# Mutations in a nanobody against a YD repeat-containing protein

Target, the YD repeat-containing protein from Winogradskyella epiphytica (possibly one domain of it): MLDRYTATYDGNGNITQLIDEEYINGNWELYGKDVYSYDANNRIIKTEYQIWNGSAWISDGLITYTIDANGNKTLFDRNL
Starting nanobody, numbered straight along the chain as shown: EVQLVESGGGLVQAGGSLRLSCVASGIKRPSKMMAWYRQPPGNERDWVATIIVDLTDYADSVKGRFTVSRDNAKNTLYLQMNSLEPEDTATYYCWDELRSIWGQGTLVTVSS

Predicted structure:
């Protein structure tokens, strides 16, 4: 399977969005979108997954993290 | 069915190095976000490192000593661990965020 990714970045160089395309029958087709959120220390705290249904992006998952005083990610929650 | 299998753990003296591997099977497409966690004996599972495509991030306790990388052609995630300390003793797990699956873990023991 062949994939390609198009990234969008914030002013700190963090990836905030990835568009994911598949190569299908000679064409690149939309497949998925990831949206990433960061805290003030550039540590990821949320990922939203979306999937292309042919006409719109629809939610496919949400993962959130809690970061403790030592910088450890201590809570993982997935909501579909 | 997707499975993650870690390997490369073992006994090493303080100051030494190990490279861990996590092979993903049953997938046609690698997950964009993968991570390493570790569980020291008798403790909770702690985050170690994350990779999103080629962007990497590390827990402060391992920054500068550990390097996460991946080989998408082999569906393999790596953790290079240098300058190992007894505090690095743990079972190390790889994590596939998109699929919400853990590997079975590989034990690393660092002796003083």
């Amino acid at each position: 399977m062949l994939d390609r990714y198009t990234a969008t970045y914030d002013g700190n160089g963090n990836i905030t969005q990835l568009i994911d395309e598949e190569y299908i029958n000679g064409n690149w087709e939309l497949y998925g979108k990831d949206v990433y959120s960061y805290d003030a220390n550039n540590r990821i705290i949320k990922t939203e997954y979306q999937i292309w249904n042919g006409s719109a992006w629809i939610s496919d998952g949400l993962i959130t993290y809690t970061i403790d005083a030592n910088g450890n990610k201590t809570l993982f929650d997935r909501n579909l | 069915e997707v499975q993650l299998v870690e390997s490369g753990g073992g006994l090493v003296q303080a100051g030494g190095s190990l490279r861990l591997s996590c092979v993903a099977s049953g997938i046609k497409r690698p997950s964009k976000m993968m991570a390493w966690y570790r569980q020291p004996p008798g403790n909770e599972r702690d985050w170690v490192a994350t990779i999103i495509v080629d962007l990497t991030d590390y827990a402060d306790s391992v920054k500068g000593r550990f390097t996460v990388s991946r080989d998408n052609a082999k569906n393999t995630l790596y953790l290079q661990m240098n300058s190992l300390e007894p505090e690095d003793t743990a079972t190390y797990y790889c994590w596939d965020e998109l699929r919400s699956i853990w590997g079975q873990g590989t034990l690393v023991t660092v002796s003083s």

Every structure and every binding outcome below comes from computation; none has been measured in a laboratory.

1. Would R29M be a step backward for this binder? The mutation sits in CDR1 and swaps a long, positively charged side chain for an uncharged, oily one. Result: No, the prediction is more like standing still, and the working design remains the starting nanobody. The model does not settle on a dependable placement for either Arg29 or Met29, so there are no contacts to explain why losing the charge makes so little difference here.

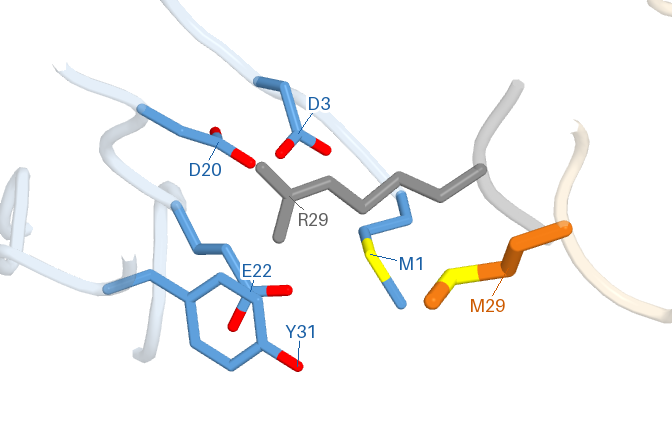
Close-up of R29M, with the old side chain in gray, the new one in orange and the target's Met1, Asp3, Asp20, Glu22 and Tyr31 in blue. Only one of the repeated predictions is pictured each time, with dashes for its possible hydrogen bonds; the text counts only contacts that most of the models share.

2. Rate K28Q + V53N + L98F + S100G as a modification to the binder's binding. One mutation is in CDR1, one in CDR2 and two are in CDR3; together they remove a positive charge, make position 53 polar, put an aromatic ring at 98 and trim 100 down to glycine. Result: Harmful, most likely, so the working design stays as it is. Neither the old nor the new side chains have a trustworthy position against the target. With four mutations made at once, the predicted loss cannot be assigned to any one of them.

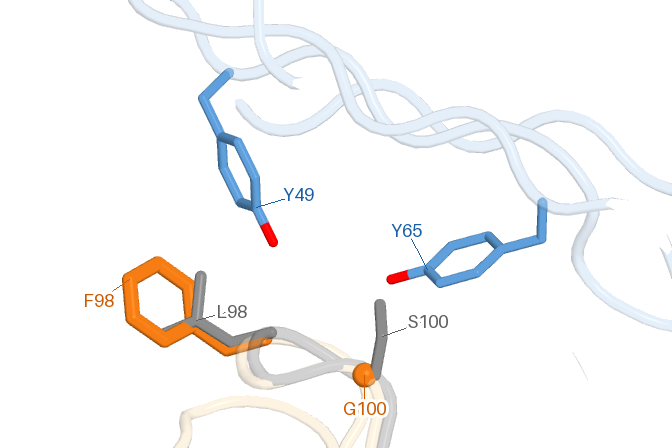
Close-up of L98F and S100G, with the old binder laid onto the new pose and the target's Tyr49 and Tyr65 drawn.

3. True or false: L98V would cost the binder some of its binding to the target. This CDR3 mutation keeps the side chain oily but makes it smaller. Result: False; binding is predicted to be about the same, and the mutation is not carried forward. The contacts of Leu98 and Val98 are both unresolved at this stage. Similar chemistry may be why the change is tolerated, though that is only an inference.

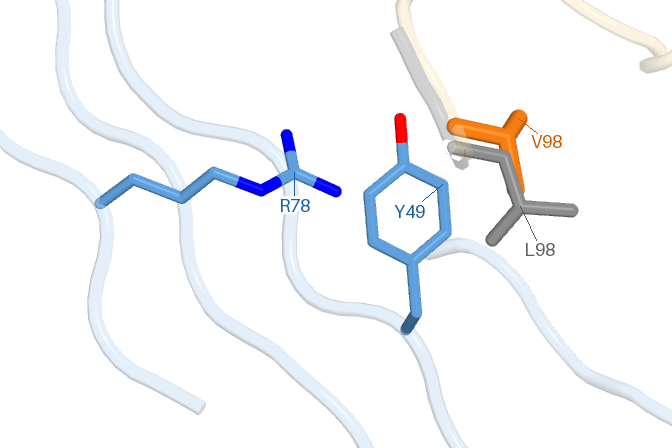
Close-up of L98V, with the target's Tyr49 and Arg78 drawn.

4. Would K32T + T50A + I52V + S100D be a step backward for this binder? Here CDR1 loses a positive charge, two CDR2 side chains become smaller, and CDR3 gains a negative charge. Result: Yes, binding is predicted to worsen, and the working design is unchanged. The model gives no reliable contacts for any of the four positions, before or after. The mutant therefore shows that the combination is unfavorable, not which part of it is to blame.

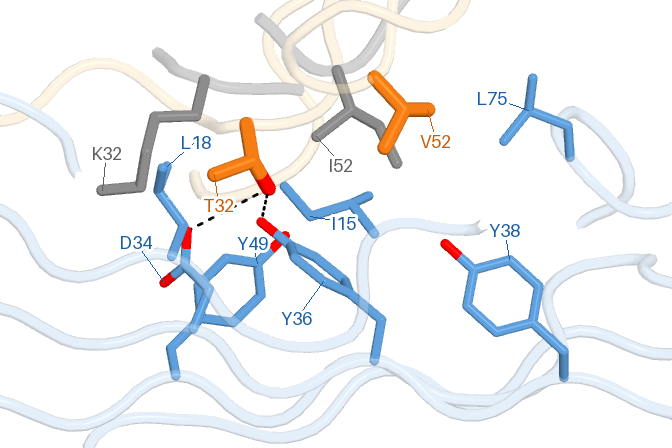
Close-up of K32T and I52V, with the target's Ile15, Leu18, Asp34, Tyr36, Tyr38, Tyr49 and Leu75 drawn.

5. Rate R29H + E97W as a modification to the binder's binding. The first mutation replaces the CDR1 arginine with a smaller, more weakly basic side chain; the second replaces a CDR3 acid with a bulky aromatic. Result: Harmful, most likely, and neither mutation is kept. R29M is predicted to be neutral by itself, but that does not prove R29H harmless, so the blame cannot simply be passed to E97W. Once again the placement is too uncertain to offer contacts as an explanation.

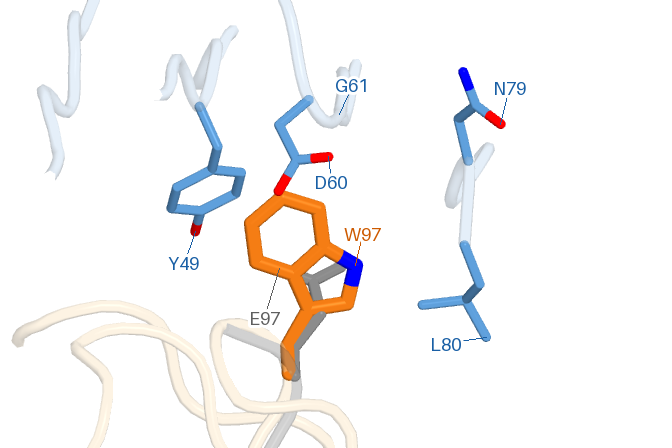
Close-up of E97W, with the old binder laid onto the new pose and the target's Tyr49, Asp60, Gly61, Asn79 and Leu80 drawn.

6. True or false: K32R would cost the binder some of its binding to the target. Both side chains in this CDR1 mutation are long and positively charged. Result: False; the mutant is predicted to gain binding, and it becomes the working design. Lys32 has no dependable placement, whereas Arg32 is modelled in salt bridges with the target's Asp20 and Asp34 while resting against Tyr5 and Leu18. A positive charge plausibly suits this acidic pair. Why arginine should do better than lysine is less clear, because the lysine's own contacts are unknown.

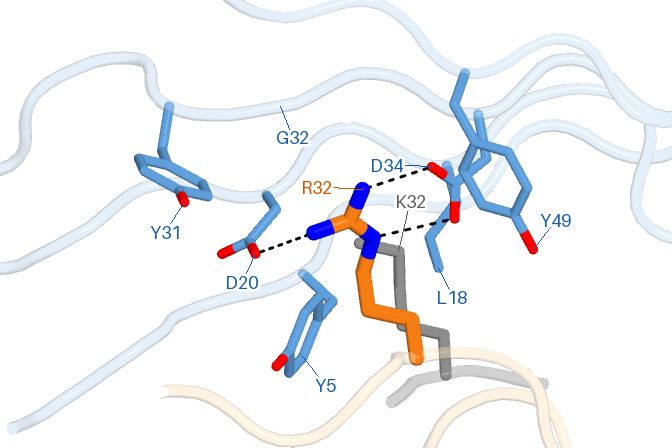
Close-up of K32R, with the target's Tyr5, Leu18, Asp20, Tyr31, Gly32, Asp34 and Tyr49 drawn.

7. Would R99H be a step backward for this binder? This CDR3 mutation exchanges a long, fully charged side chain for a shorter ring that is only weakly basic. Result: Yes, binding is predicted to worsen by a large margin, and the working design keeps Arg99. In that design Arg99 makes only slight contact with the target's Arg78, and His99 has no reliable placement at all. So small a contact does not explain so large a predicted loss.

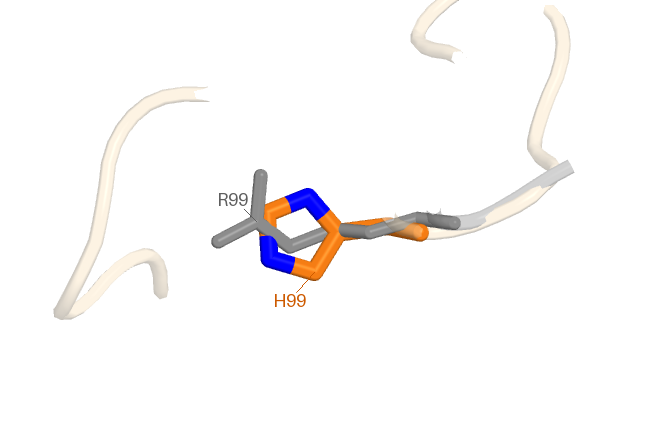
Close-up of R99H, with the mutant laid onto the working design's pose and no target residue close enough to be drawn.

8. Rate Y58L as a modification to the binder's binding. The mutation replaces an aromatic side chain in CDR2 with an aliphatic one. Result: Neutral, most likely, and the working design retains Tyr58. Neither Tyr58 nor Leu58 holds a lasting contact with the target, which probably explains the tolerance. Elsewhere, the binder's Ile52 gains packing against Ile15 while its Ser100 loses packing against Arg78.

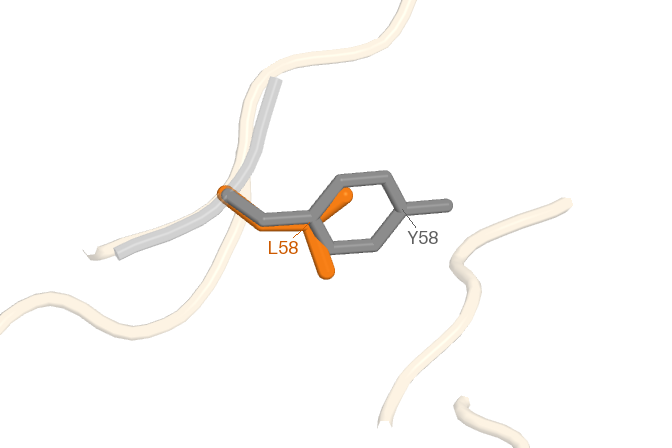
Close-up of Y58L, where no target residue is close enough to be drawn.

9. True or false: R32F + L98I would cost the binder some of its binding to the target. In CDR1 a charged side chain becomes an aromatic one; in CDR3 one aliphatic side chain replaces another of the same size. Result: True, a large loss of binding is predicted, and the working design stands. Arg32 begins with salt bridges to Asp20 and Asp34, and Leu98 lies against Tyr49 while its backbone hydrogen-bonds to Arg78. Neither replacement has a dependable placement. Losing the positive charge opposite two acids is a plausible contributor, but the pair does not separate it from L98I.

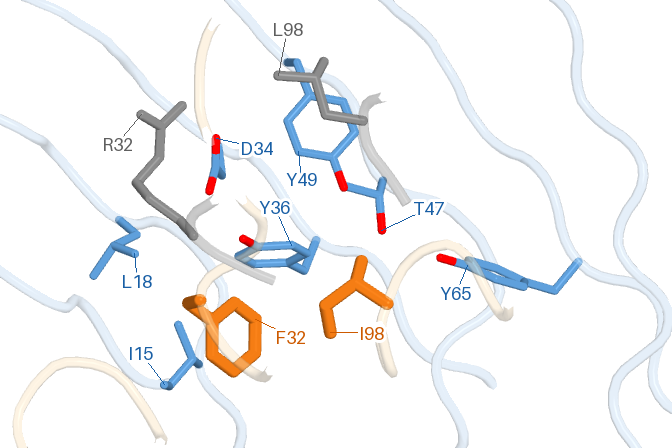
Close-up of R32F and L98I, with the target's Ile15, Leu18, Asp34, Tyr36, Thr47, Tyr49 and Tyr65 drawn.

10. Would M33F be a step backward for this binder? This CDR1 mutation trades a flexible, oily side chain for an aromatic ring. Result: Yes, binding is predicted to worsen, and Met33 stays. Met33 packs against the target's Ile44, while the model finds no trustworthy position for Phe33. The bulkier ring may fit less easily here, but the contacts alone cannot confirm it.

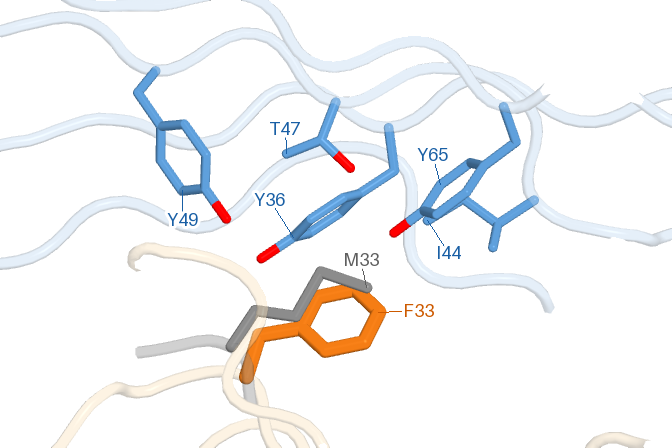
Close-up of M33F, with the target's Tyr36, Ile44, Thr47, Tyr49 and Tyr65 drawn.

11. Rate R29K + V53I + D57T + Y58F as a modification to the binder's binding. CDR1 exchanges one positive side chain for another. In CDR2, position 53 becomes slightly larger, 57 loses a negative charge and 58 loses a hydroxyl group. Result: Beneficial, most likely, and by a large margin; all four mutations enter the working design. Lys29 preserves the salt bridges to Asp3, Asp20 and Glu22, though Arg29's packing on Met1 and Tyr31 is gone. Ile53 keeps Val53's contact with Tyr5 and adds Leu18, while positions 57 and 58 have no steady contact before or after. Trp47 gains Lys73 and Ile52 gains Ile15, but Leu55 loses Tyr9 and Ser100 loses Arg78. Retaining a positive charge beside three acids plausibly makes R29K tolerable, yet no single mutation can claim the predicted gain.

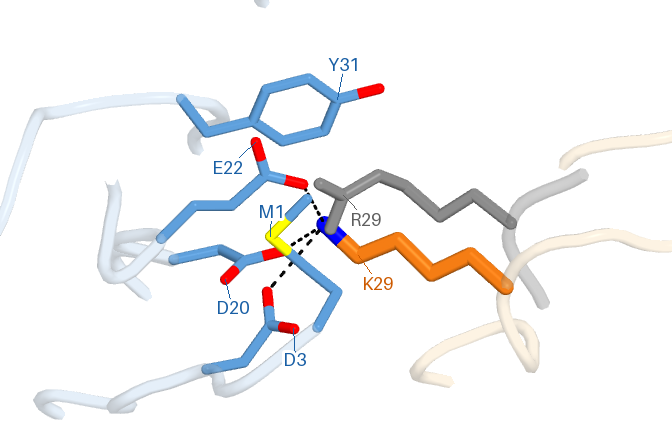
Close-up of R29K, with the target's Met1, Asp3, Asp20, Glu22 and Tyr31 drawn.

12. True or false: L98E would cost the binder some of its binding to the target. This CDR3 mutation turns an oily side chain into a negatively charged one. Result: False; binding is predicted to hold at about the same level, and the working design keeps Leu98. Both side chains pack against Tyr49, which may be why the swap is tolerated. The backbone hydrogen bond at position 98 shifts from Arg78 to Tyr49.

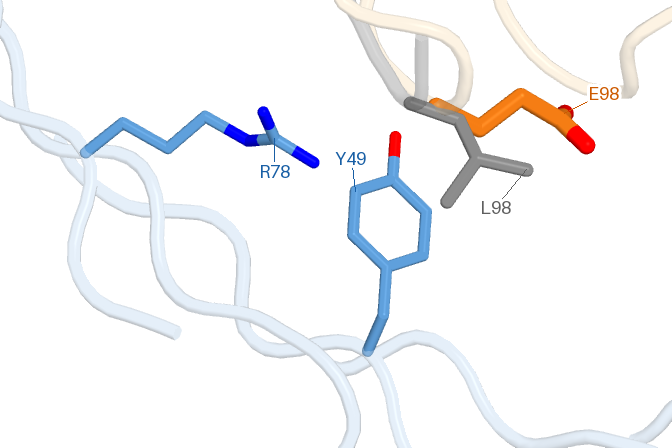
Close-up of L98E, with the target's Tyr49 and Arg78 drawn.

13. Would M33F be a step backward for this binder, now that the working design carries the four newer mutations? Result: Yes, binding is again predicted to worsen, and Met33 remains. Met33 only grazes Tyr36, Ile44 and Tyr49, whereas Phe33 packs more firmly on Tyr36 and Ile44. The binder's Trp102 also picks up Phe76. These contacts look richer, so they do not explain the predicted loss.

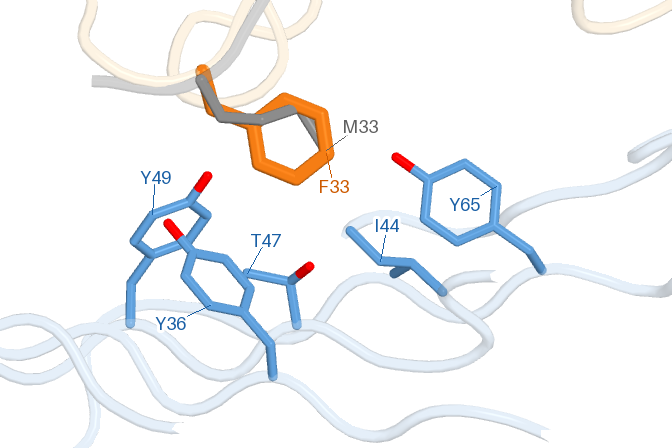
Close-up of M33F in the newer working design, with the target's Tyr36, Ile44, Thr47, Tyr49 and Tyr65 drawn.

14. Rate I52L as a modification to the binder's binding. The two CDR2 side chains are equal in size and equally oily, differing only in where they branch. Result: Harmful, most likely, so Ile52 stays in the working design. Both Ile52 and Leu52 pack against Ile15 and Tyr36, and the mutant even gains contact between Trp102 and Phe76. The contacts give no reason for the predicted loss.

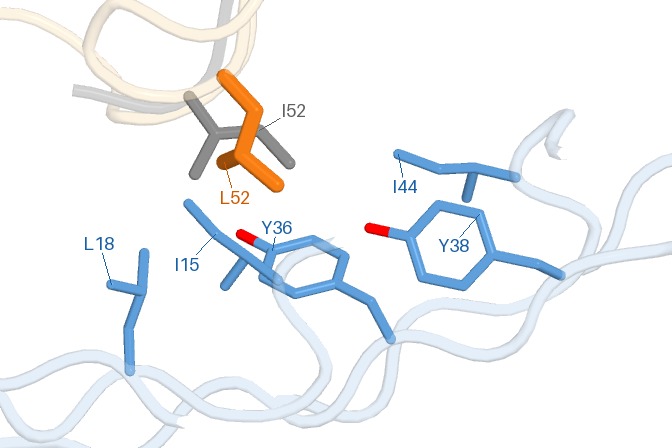
Close-up of I52L, with the target's Ile15, Leu18, Tyr36, Tyr38 and Ile44 drawn.

15. True or false: I53V + L98F would cost the binder some of its binding to the target. The CDR2 mutation restores the starting nanobody's valine, and the CDR3 mutation brings in a larger, aromatic side chain. Result: False; the mutant is predicted to gain binding, and both mutations join the working design. Val53 keeps Ile53's packing on Tyr5 and Leu18. Phe98 keeps Tyr49 and the backbone hydrogen bond to Arg78, and adds contact with Asp60. The larger ring may help by covering more of the target, but the two mutations are not tested apart.

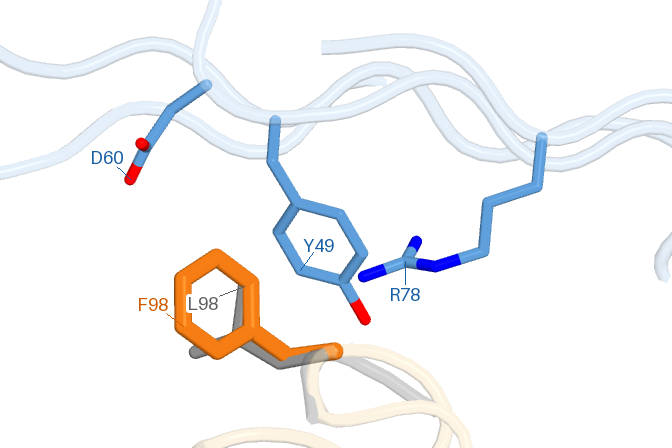
Close-up of L98F, with the target's Tyr49, Asp60 and Arg78 drawn.

16. Would K29R + R32P + L55P + F98G be a step backward for this binder? CDR1 keeps its charge at 29 but loses it at 32, CDR2 receives a proline at 55, and CDR3 loses its aromatic ring at 98. Result: Yes, binding is predicted to worsen by a large margin, and none of the four is adopted. Before the change, Lys29 bridges to Asp3, Asp20 and Glu22 and Arg32 to Asp20 and Asp34, while Leu55 packs on Ile15 and Phe98 on Tyr49 and Asp60. Afterward, none of these positions has a reliable placement. Removing the charge at 32 and the side chain at 98 plausibly hurts, but the shares cannot be divided.

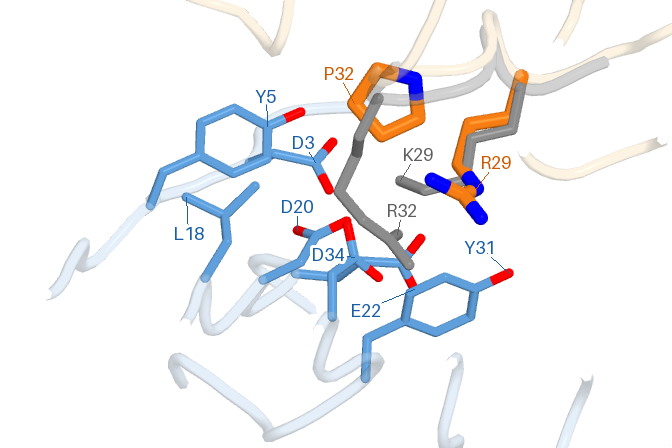
Close-up of K29R and R32P, with the mutant laid onto the working design's pose and the target's Asp3, Tyr5, Leu18, Asp20, Glu22, Tyr31 and Asp34 drawn.

The best design overall is the mutant from question 15, predicted to bind far better than the starting nanobody. It differs from the start by R29K, K32R, D57T, Y58F and L98F, and its interface is modelled with confidence.

Final design: EVQLVESGGGLVQAGGSLRLSCVASGIKKPSRMMAWYRQPPGNERDWVATIIVDLTTFADSVKGRFTVSRDNAKNTLYLQMNSLEPEDTATYYCWDEFRSIWGQGTLVTVSS

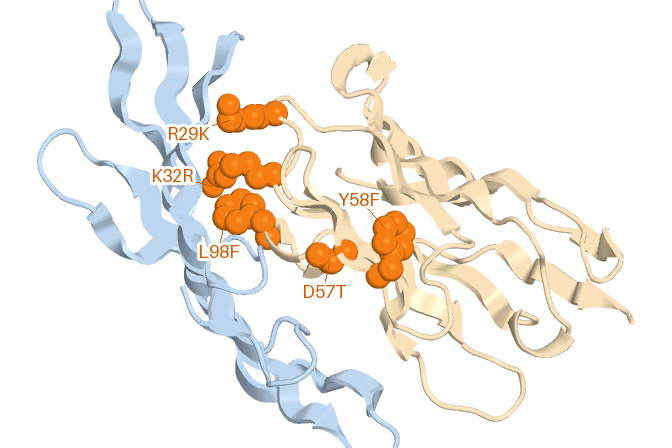
The whole final complex, with the target in pale blue, the binder in pale orange and the side chains that differ from the start as orange spheres.

What does this target want from a binder? The predictions favor positive charge in CDR1, facing the target's acidic residues. Arg32 is the better supported choice: K32R alone is predicted to help, and every mutant that removes the charge at 32 is predicted to do worse, though always alongside other mutations. At 29, lysine bridges to three acids in the final model, but R29M is neutral in the starting nanobody, so the need for charge there is less certain.

Beside this charged patch, the predictions favor compact, oily side chains. Val53 meets Tyr5 and Leu18, and Ile52 meets Ile15 and Tyr36. Leucine at 52 is predicted to be worse, as is phenylalanine at 33 in both designs where it is tried, so neither position welcomes even modest reshaping. Leu55 rests on Ile15, and proline there appears only in a failed group.

In CDR3, position 98 tolerates valine or glutamate in the designs where each is tried. Phenylalanine belongs to the best design, but also to an early group predicted to be worse, so its value may depend on its surroundings. Glu97 hydrogen-bonds to Thr47, Tyr49 and Tyr65, and Trp95 to Tyr65; both are sensible to keep, though Trp95 is never tested and Glu97 only in a pair. Arg99 should also stay, since R99H alone is predicted to be very costly, for reasons the contacts do not reveal. Position 58 touches little and seems freer to change.

The main things to avoid, then, are losing the charge at 32, altering Met33, Ile52 or Arg99, and assuming that more contacts always mean stronger predicted binding.